# Fitting a minibinder to a BppU N-terminal domain

The binder covers a surface of strands and loops on a BppU N-terminal domain-containing protein from a marine sediment metagenome. The third strand of this 94-residue minibinder pairs with a target strand, while its second helix rests alongside.

Target: MSELNENAITRVATVTGIDAKVVAVTSLYTVPTSKTFIPDHIVIRVTSFTSGGKGVEAIASFGGNSATYDDFLNTVTYTIAASGVFTTDRVTDGTFVVVQAAGDVFSISIETGSNATTETWAVEVYGYLI

Starting binder: YRTFAEAVKDLPPDEIARVAKEELRELLALVDEIEEESDEKGGIRNVRVNSPDIRDFFGGLKLIFKLDDDNILHVYILIGKKALKVAVDLDEIR

Predicted structure:
């Protein structure tokens, strides 16, 4: 049986307009019924930034709603100093990645808001549907 | 040991990852060719690894192989509800 499309890395979501100043959960990707999802990495693109003397960085987690949004990345500090930059967080060598179940909602949880005057993110989610 | 499951029985997660990486390095060193399924450049590309030895040792498990621009093979080994990520530098295992 062919599994070629099931094994391809896929950008499964791009969600714009995420306010890194606001403590909130934003849904990124709902895993299709009949599939499971292996998250590989996320990309945060900073689409708007004005420091205003920022002293507090955003802290965020990523994961499925059934795991309180932190079974992929837990409490990561994102140091942002400009717009137009991006950062990538990827599964590292030798780690176990939790496979996201059908119907689960892979989300970003902003747990500490940045105190920049403006800080808006676009978040891309990459992985494998299997 | 004849299979991965036998080799890692009762091991903690970090030792499971070590065994997987060590065996993959040894078995991949015997592979003559890795077929790329896409000519797109831009990070990780899908590849097919046709190895009876890998299939036999990791039998019953699904393995997903991705190759990056630095010639690192990223392998995901599906074990229950998790996937073990292992990276193998193909330039180091000649």
């Amino acid at each position: 049986m062919s599994e070629l499309n099931e094994n391809a890395i896929t950008r499964v979501a791009t969600v714009t307009g995420i306010d890194a100043k606001v403590v909130a959960v934003t849904s990124l990707y709902t895993v299709p019924t009949s599939k499971t999802f292996i998250p590989d990495h996320i990309v945060i693109r900073v689409t708007s930034f004005t420091s205003g003397g920022k002293g507090v960085e955003a802290i965020a987690s990523f994961g499925g709603n059934s795991a309180t949004y932190d079974d992929f990345l837990n409490t990561v500090t994102y140091t942002i100093a400009a717009s137009g930059v991006f950062t990538t967080d990827r599964v590292t060598d030798g780690t176990f990645v939790v496979v996201q179940a059908a119907g689960d909602v892979f989300s970003i949880s902003i747990e500490t808001g940045s105190n920049a005057t403006t800080e808006t993110w676009a978040v891309e989610v990459y992985g494998y549907l299997i | 040991y004849r299979t991965f499951a036998e080799a890692v029985k009762d091991l903690p997660p970090d030792e499971i990852a070590r065994v997987a990486k060590e065996e993959l390095r040894e078995l991949l060193a015997l592979v003559d060719e890795i077929e790329e399924e896409s000519d797109e450049k831009g990070g990780i590309r899908n590849v097919r690894v046709n190895s009876p030895d890998i299939r036999d040792f990791f039998g019953g498990l699904k393995l997903i192989f991705k190759l990056d621009d630095d010639n690192i093979l990223h392998v995901y080994i599906l074990i229950g509800k998790k996937a073990l990520k292992v990276a193998v530098d193909l330039d180091e295992i000649r």

All structures are modelled, and every effect on binding comes from a computed interface score rather than an experiment. Mutated residues are the binder's, and the partners they touch are the target's. The baseline is the best design so far, and it changes only where stated.

## p.Ile16Pro, p.Lys82Asp, p.Leu84Phe

Ile16 in the second helix and Lys82 and Leu84 in the third strand surround target Phe96, with Lys82 also touching Val98. What happens when all three change?

Result: The variant ranks far worse, and no reliable pose emerges. Proline may disrupt the helix, and aspartate offers little nonpolar surface.

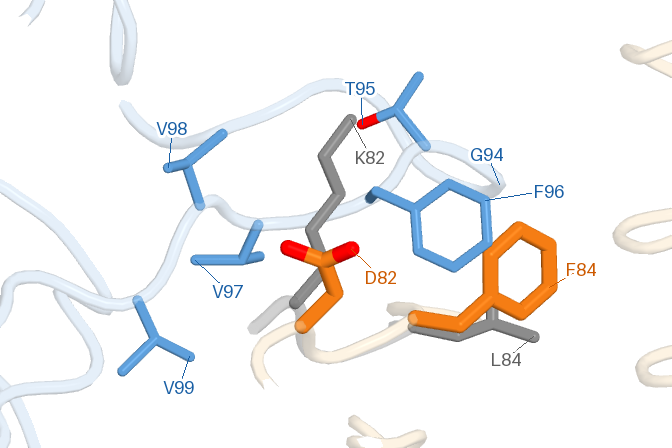
p.Lys82Asp and p.Leu84Phe near target Phe96 and Val98, with old side chains gray, new ones orange and target residues blue. Only one of the repeated predictions is pictured each time, with dashes for its possible hydrogen bonds; the discussion ignores those that don't recur across predictions.

## p.Asn46Phe, p.Ala83Gln, p.Lys85Phe

Loop residue Asn46 touches target Ala8. Ala83 and Lys85 pair with the target backbone and rest on Ile38 and Val91, respectively. How do larger residues fare?

Result: Predicted binding is far worse, and the placement is uncertain. Extra bulk may crowd the paired strands.

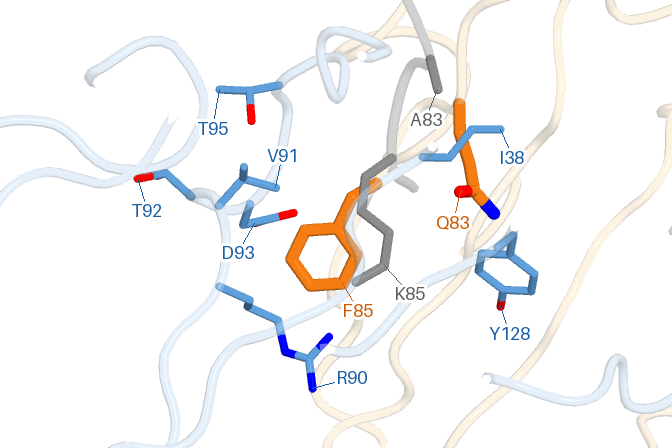
p.Lys85Phe and p.Ala83Gln near target Ile38 and Val91.

## p.Ile64Leu, p.Lys81Ile, p.Ala83Gly

First-strand Ile64 grazes target Asn7, Ile38 and Ile130. Loop residue Lys81 and Ala83 make backbone hydrogen bonds to Val99 and Val97. What do these replacements do?

Result: They are predicted to impair binding greatly, leaving no trustworthy pose. Glycine may loosen the strand and uncover Ile38.

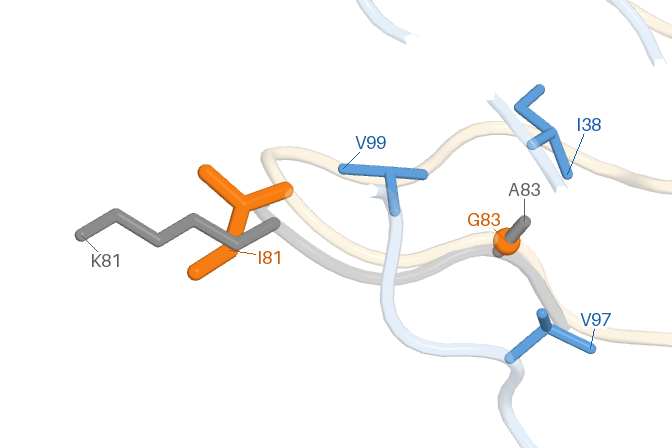
p.Ala83Gly and p.Lys81Ile near target Ile38, Val97 and Val99.

## p.Pro13Lys, p.Lys41Tyr, p.Lys82Glu

Helix residue Pro13 and Lys82 touch target Phe96, while loop residue Lys41 has no steady partner. How does this trio compare?

Result: It ranks better and becomes the baseline. Lys13 and Glu82 both touch Phe96, and Tyr41 settles on Ile9 and Thr10. That added packing may explain the gain, though binder Lys85 now lies near the like charge of target Arg90.

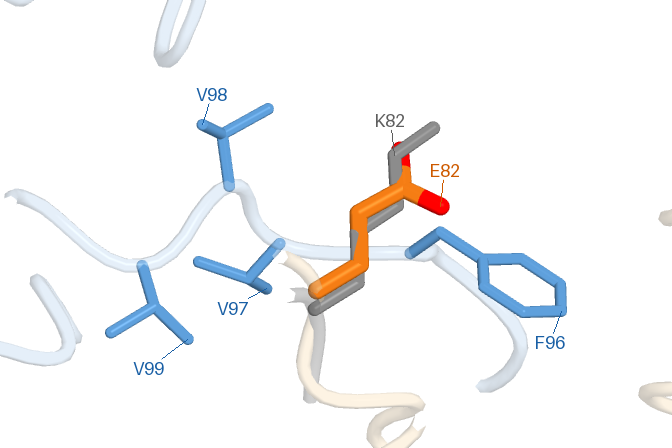
p.Lys82Glu near target Phe96 and Val98.

## p.Asn46Phe, p.Lys66Tyr, p.Ala87Pro

Asn46 touches target Ala8, first-strand Lys66 bonds to the Asn7 backbone and lies on Tyr128, and third-strand Ala87 makes a backbone bond to Asp93. What do rings do here?

Result: The variant is far inferior by the score. Phe46 spreads over Asn5, Asn7 and Ala8, but Tyr66 and Pro87 keep only their packing. The lost hydrogen bonds may matter more, and proline has no backbone NH to donate.

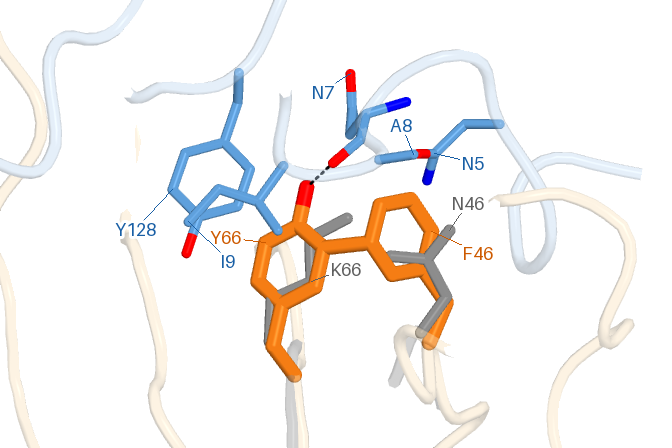
p.Asn46Phe and p.Lys66Tyr near target Asn7, Ala8 and Tyr128.

## p.Asn50Asp, p.Lys66Asp, p.Lys85Val

Loop residue Asn50 lacks a partner, Lys66 touches target Asn7 and Tyr128, and Lys85 sits near Arg90. What follows from shifting the charges?

Result: These mutations are predicted to improve binding greatly and are carried forward. Asp66, although close to target Asp40, forms a salt bridge with Arg90 and a hydrogen bond with Tyr128. Val85 packs against Val91 and keeps the strand pairing, while Asp50 stays unengaged. Relieving repulsion around Arg90 plausibly helps, but no mutation can be credited alone.

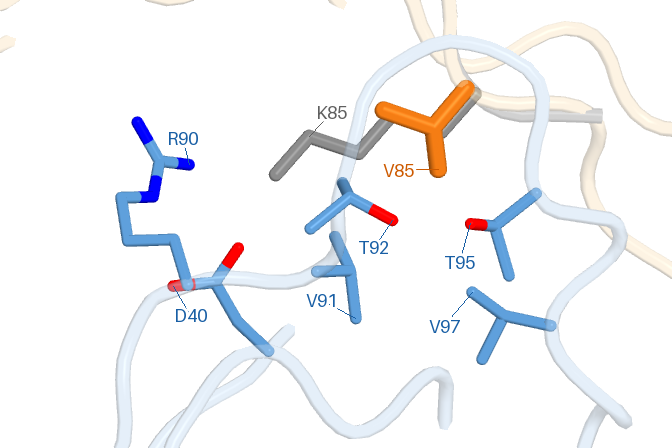
p.Lys85Val near target Arg90 and Val91.

## p.Asn46Ile, p.Val47Leu, p.Leu63Arg

Asn46 now hydrogen-bonds to target Tyr128 and the Ile9 backbone. Neighboring Val47 and first-strand Leu63 have no stable partners. What comes of replacing them?

Result: The variant ranks far worse and cannot be placed reliably. Isoleucine cannot reproduce asparagine's side-chain bonds, and Arg63 might disturb the fold.

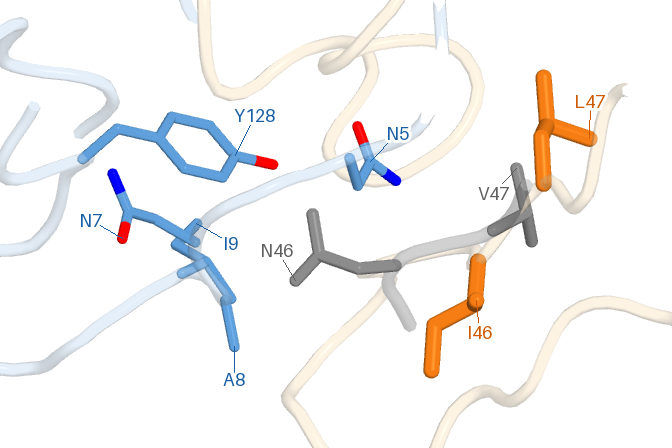
p.Asn46Ile and p.Val47Leu, laid onto the baseline pose, near target Ala8, Ile9 and Tyr128.

## p.Val47Tyr, p.Leu63Asp, p.Leu78Val

Second-strand Leu78 rests on target Ile38 and Ile130, whereas Val47 and Leu63 make no lasting contact. How does this combination fare?

Result: It is predicted to bind far worse. The shorter Val78 only brushes both isoleucines, Tyr47 and Asp63 find no partner, and helix contacts with Gly94 and Asp93 disappear. Thinner packing or a disturbed fold could be responsible.

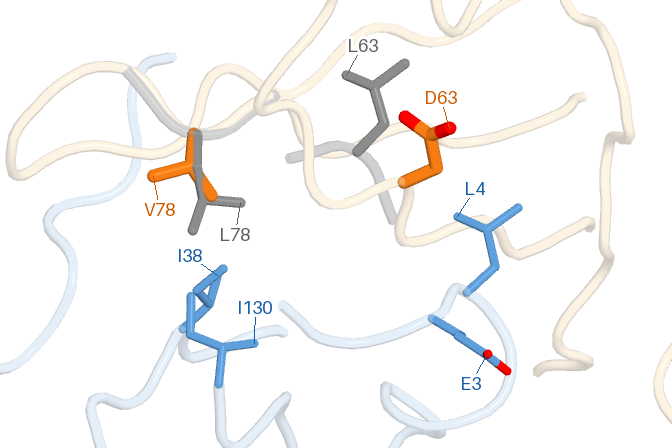
p.Leu78Val and p.Leu63Asp with target Leu4, Ile38 and Ile130.

## p.Tyr41Lys, p.Tyr76Ile, p.Val85Lys

Tyr41 covers target Ile9 through Arg11 and Tyr126, second-strand Tyr76 hydrogen-bonds to Asp40 and Arg90, and Val85 touches Val91. What do two restored lysines and an isoleucine bring?

Result: The variant is inferior by the score. Lys85 gains a salt bridge with Asp40, but Ile76 touches only Tyr128 and Lys41 hardly reaches the target. The losses apparently outweigh the bridge.

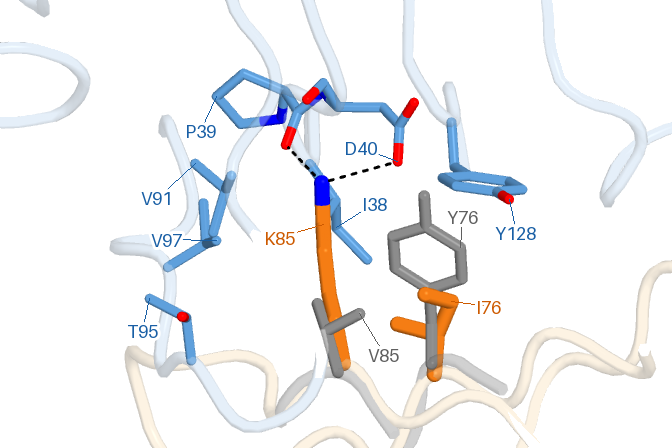
p.Val85Lys and p.Tyr76Ile near target Asp40, Val91 and Tyr128.

## p.Ala17Pro, p.Ser38Glu, p.Ile44Val, p.Tyr76His

Helix residue Ala17 touches target Gly94. In the loop, Ser38 grazes Ala8 and Ile44 meets Ile9 and Arg90, while Tyr76 bonds to Asp40 and Arg90. What happens when these four change?

Result: The variant is superior by the score and is the new baseline. Pro17 adds Phe96, Val44 trades Arg90 for His41, and Glu38 has no steady partner. His76 keeps the Asp40 bond and packing on Tyr128. Binder Tyr41 and Gly42 gain backbone bonds to target His41, suggesting a better-seated loop.

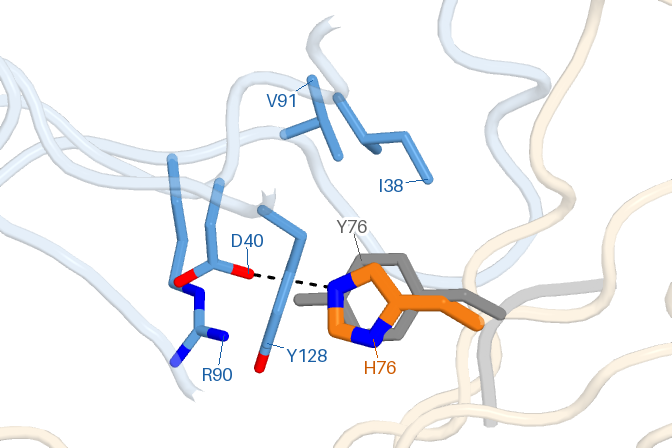
p.Tyr76His near target Asp40, Arg90 and Tyr128.

## p.His76Lys, p.Leu84Phe, p.Val86Trp

His76 bonds to target Asp40, Leu84 lies on Gly94 and Phe96, and third-strand Val86 skims Asp93. How do a lysine and two aromatics compare?

Result: They rank far worse. Lys76 forms a salt bridge with Asp40 and Phe84 adds Thr95, but Trp86 makes little contact. The helix loses Gly94 and Asp93, perhaps pushed aside by the rings.

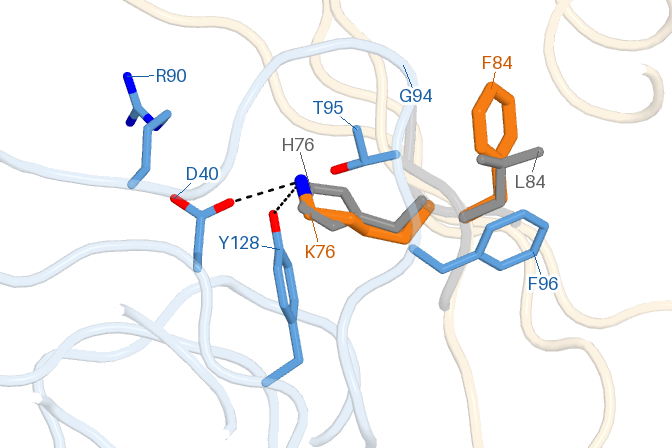
p.Leu84Phe and p.His76Lys near target Asp40, Phe96 and Tyr128.

## p.Lys13Glu, p.Ile64Val, p.Ile79Gln, p.Val86Pro

Lys13 touches target Phe96 and Ile64 touches Tyr128. Second-strand Ile79 and Val86 only graze Phe96 and Asp93, respectively. What is their replacements' combined effect?

Result: Predicted binding is far worse, and the pose shifts. Val64 keeps Tyr128 and Pro86 meets Gly94 through Phe96, but Gln79 loses contact and Glu13 nearly does. Binder Ile16 and Pro17 also leave Phe96, a likely cost.

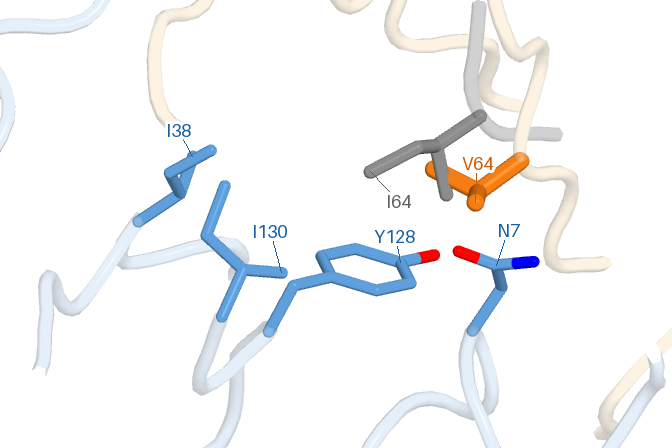
p.Ile64Val near target Ile38, Tyr128 and Ile130.

## p.Asn46Tyr, p.Leu84Tyr, p.Ala87Asn

Asn46 bonds to the target's Ile9 backbone, Leu84 covers Gly94 and Phe96, and Ala87 holds Asp93. What do larger polar residues do?

Result: The variant is far inferior by the score. Asn87 keeps Asp93, but Tyr46 touches only Glu6 and Tyr84 only Phe96. Binder Ile16, Pro17 and Lys21 lose contacts, suggesting that the added bulk unseats the helix.

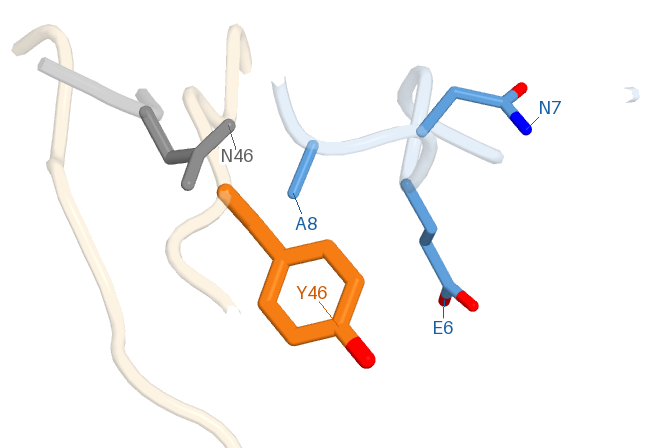
p.Asn46Tyr near target Glu6, Asn7 and Ala8, with the old binder laid onto the new pose.

## p.Ile16Ala, p.Asp66Asn, p.Leu84Tyr

Ile16 and Leu84 flank target Phe96, and Asp66 bridges to Arg90 beside Asp40. How does changing both areas play out?

Result: It is predicted to impair binding. Asn66 hydrogen-bonds to Asp40 and Tyr128 but gives up the salt bridge, Ala16 loses Phe96, and Tyr84 loses Gly94. Any of these losses could contribute.

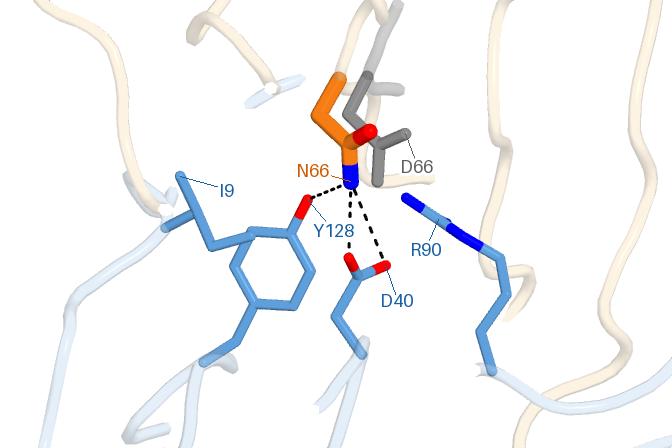
p.Asp66Asn near target Asp40, Arg90 and Tyr128.

## p.Tyr41Trp, p.Lys62Ala, p.Leu78Lys

Tyr41 rests on target Ile9 and Tyr126, loop residue Lys62 bonds to Asn7, and Leu78 touches Ile38. Where does this variant land?

Result: It ranks worse. Trp41 adds Thr10 and Arg11, but Ala62 loses Asn7 and Lys78 trades Ile38 for Ile130. A charge probably suits these nonpolar isoleucines poorly.

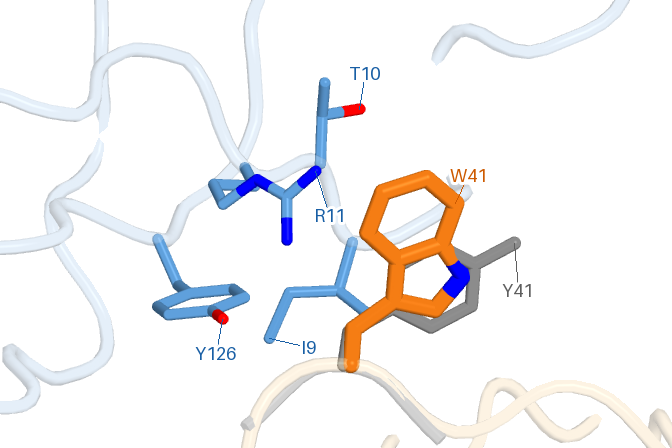
p.Tyr41Trp near target Ile9, Thr10, Arg11 and Tyr126.

## p.Lys21Ala, p.Phe65Gln, p.Ala83Leu

Helix residue Lys21 forms a salt bridge with target Asp93, first-strand Phe65 brushes Tyr128, and Ala83 sits against Ile38. What do these mutations bring?

Result: The variant is predicted to bind far worse. Ala21 and Gln65 have no steady partners. Leu83 adds packing on Val97, yet binder Lys62 and Asp66 lose hydrogen bonds. Leucine may wedge the surfaces apart, compounding the lost bridge.

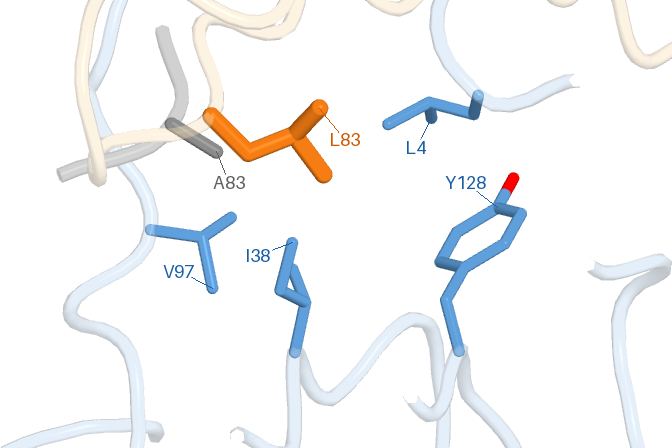
p.Ala83Leu near target Ile38 and Val97.

## p.Lys13Gln, p.Lys81Arg, p.Leu84Tyr

Lys13 and Leu84 touch target Phe96, and Lys81 pairs with the Val99 backbone. How do their substitutes perform?

Result: They rank far worse. All three keep those contacts, but Tyr84 loses Gly94, binder Ile16 leaves Phe96, and Ala83 leaves Ile38. Every variant with an aromatic at 84 ranks lower, hinting at crowding, though none isolates it.

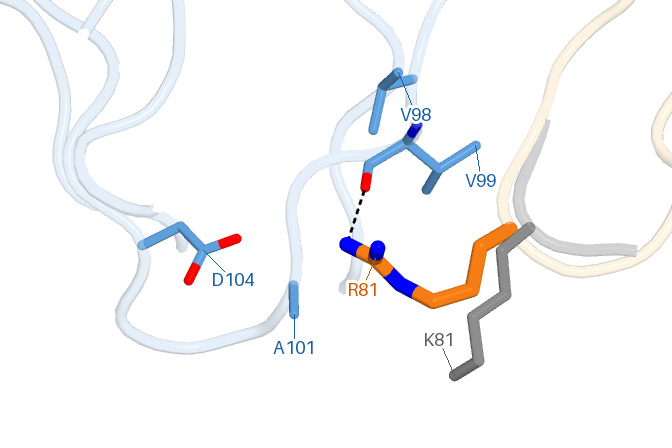
p.Lys81Arg near target Val98 and Val99.

## The final design and the target's preferences

The best design carries p.Pro13Lys, p.Ala17Pro, p.Ser38Glu, p.Lys41Tyr, p.Ile44Val, p.Asn50Asp, p.Lys66Asp, p.Tyr76His, p.Lys82Glu and p.Lys85Val. It ranks far better than the start, with a confidently modelled interface.

Final binder: YRTFAEAVKDLPKDEIPRVAKEELRELLALVDEIEEEEDEYGGVRNVRVDSPDIRDFFGGLKLIFDLDDDNILHVHILIGKEALVVAVDLDEIR

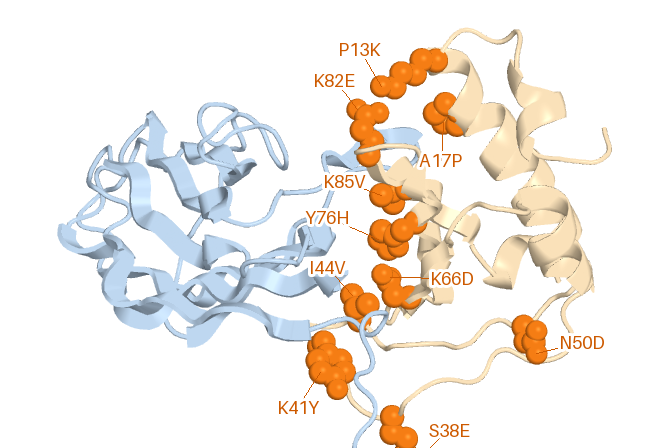
The final complex, with the target pale blue, the binder pale orange and changed side chains as orange spheres.

Because mutations come in groups, individual preferences remain inferences. The predictions favor intact backbone pairing from binder 81 to 87 along target Asp93 through Val99, with a small Ala83 and a nonpolar Val85. They favor binder Ile16, Pro17 and Leu84 around target Phe96, Leu78 on Ile38, and an aromatic at 41 over Ile9 and Tyr126.

The favored polar pairs are binder Lys21 with target Asp93, Asn46 with the Ile9 backbone, Asp66 with Arg90, and His76 with Asp40. The predictions discourage aromatics at 84, bulky or nonpolar replacements at 46, a size change at 83, a shorter or charged residue at 78, and positive charge near target Arg90.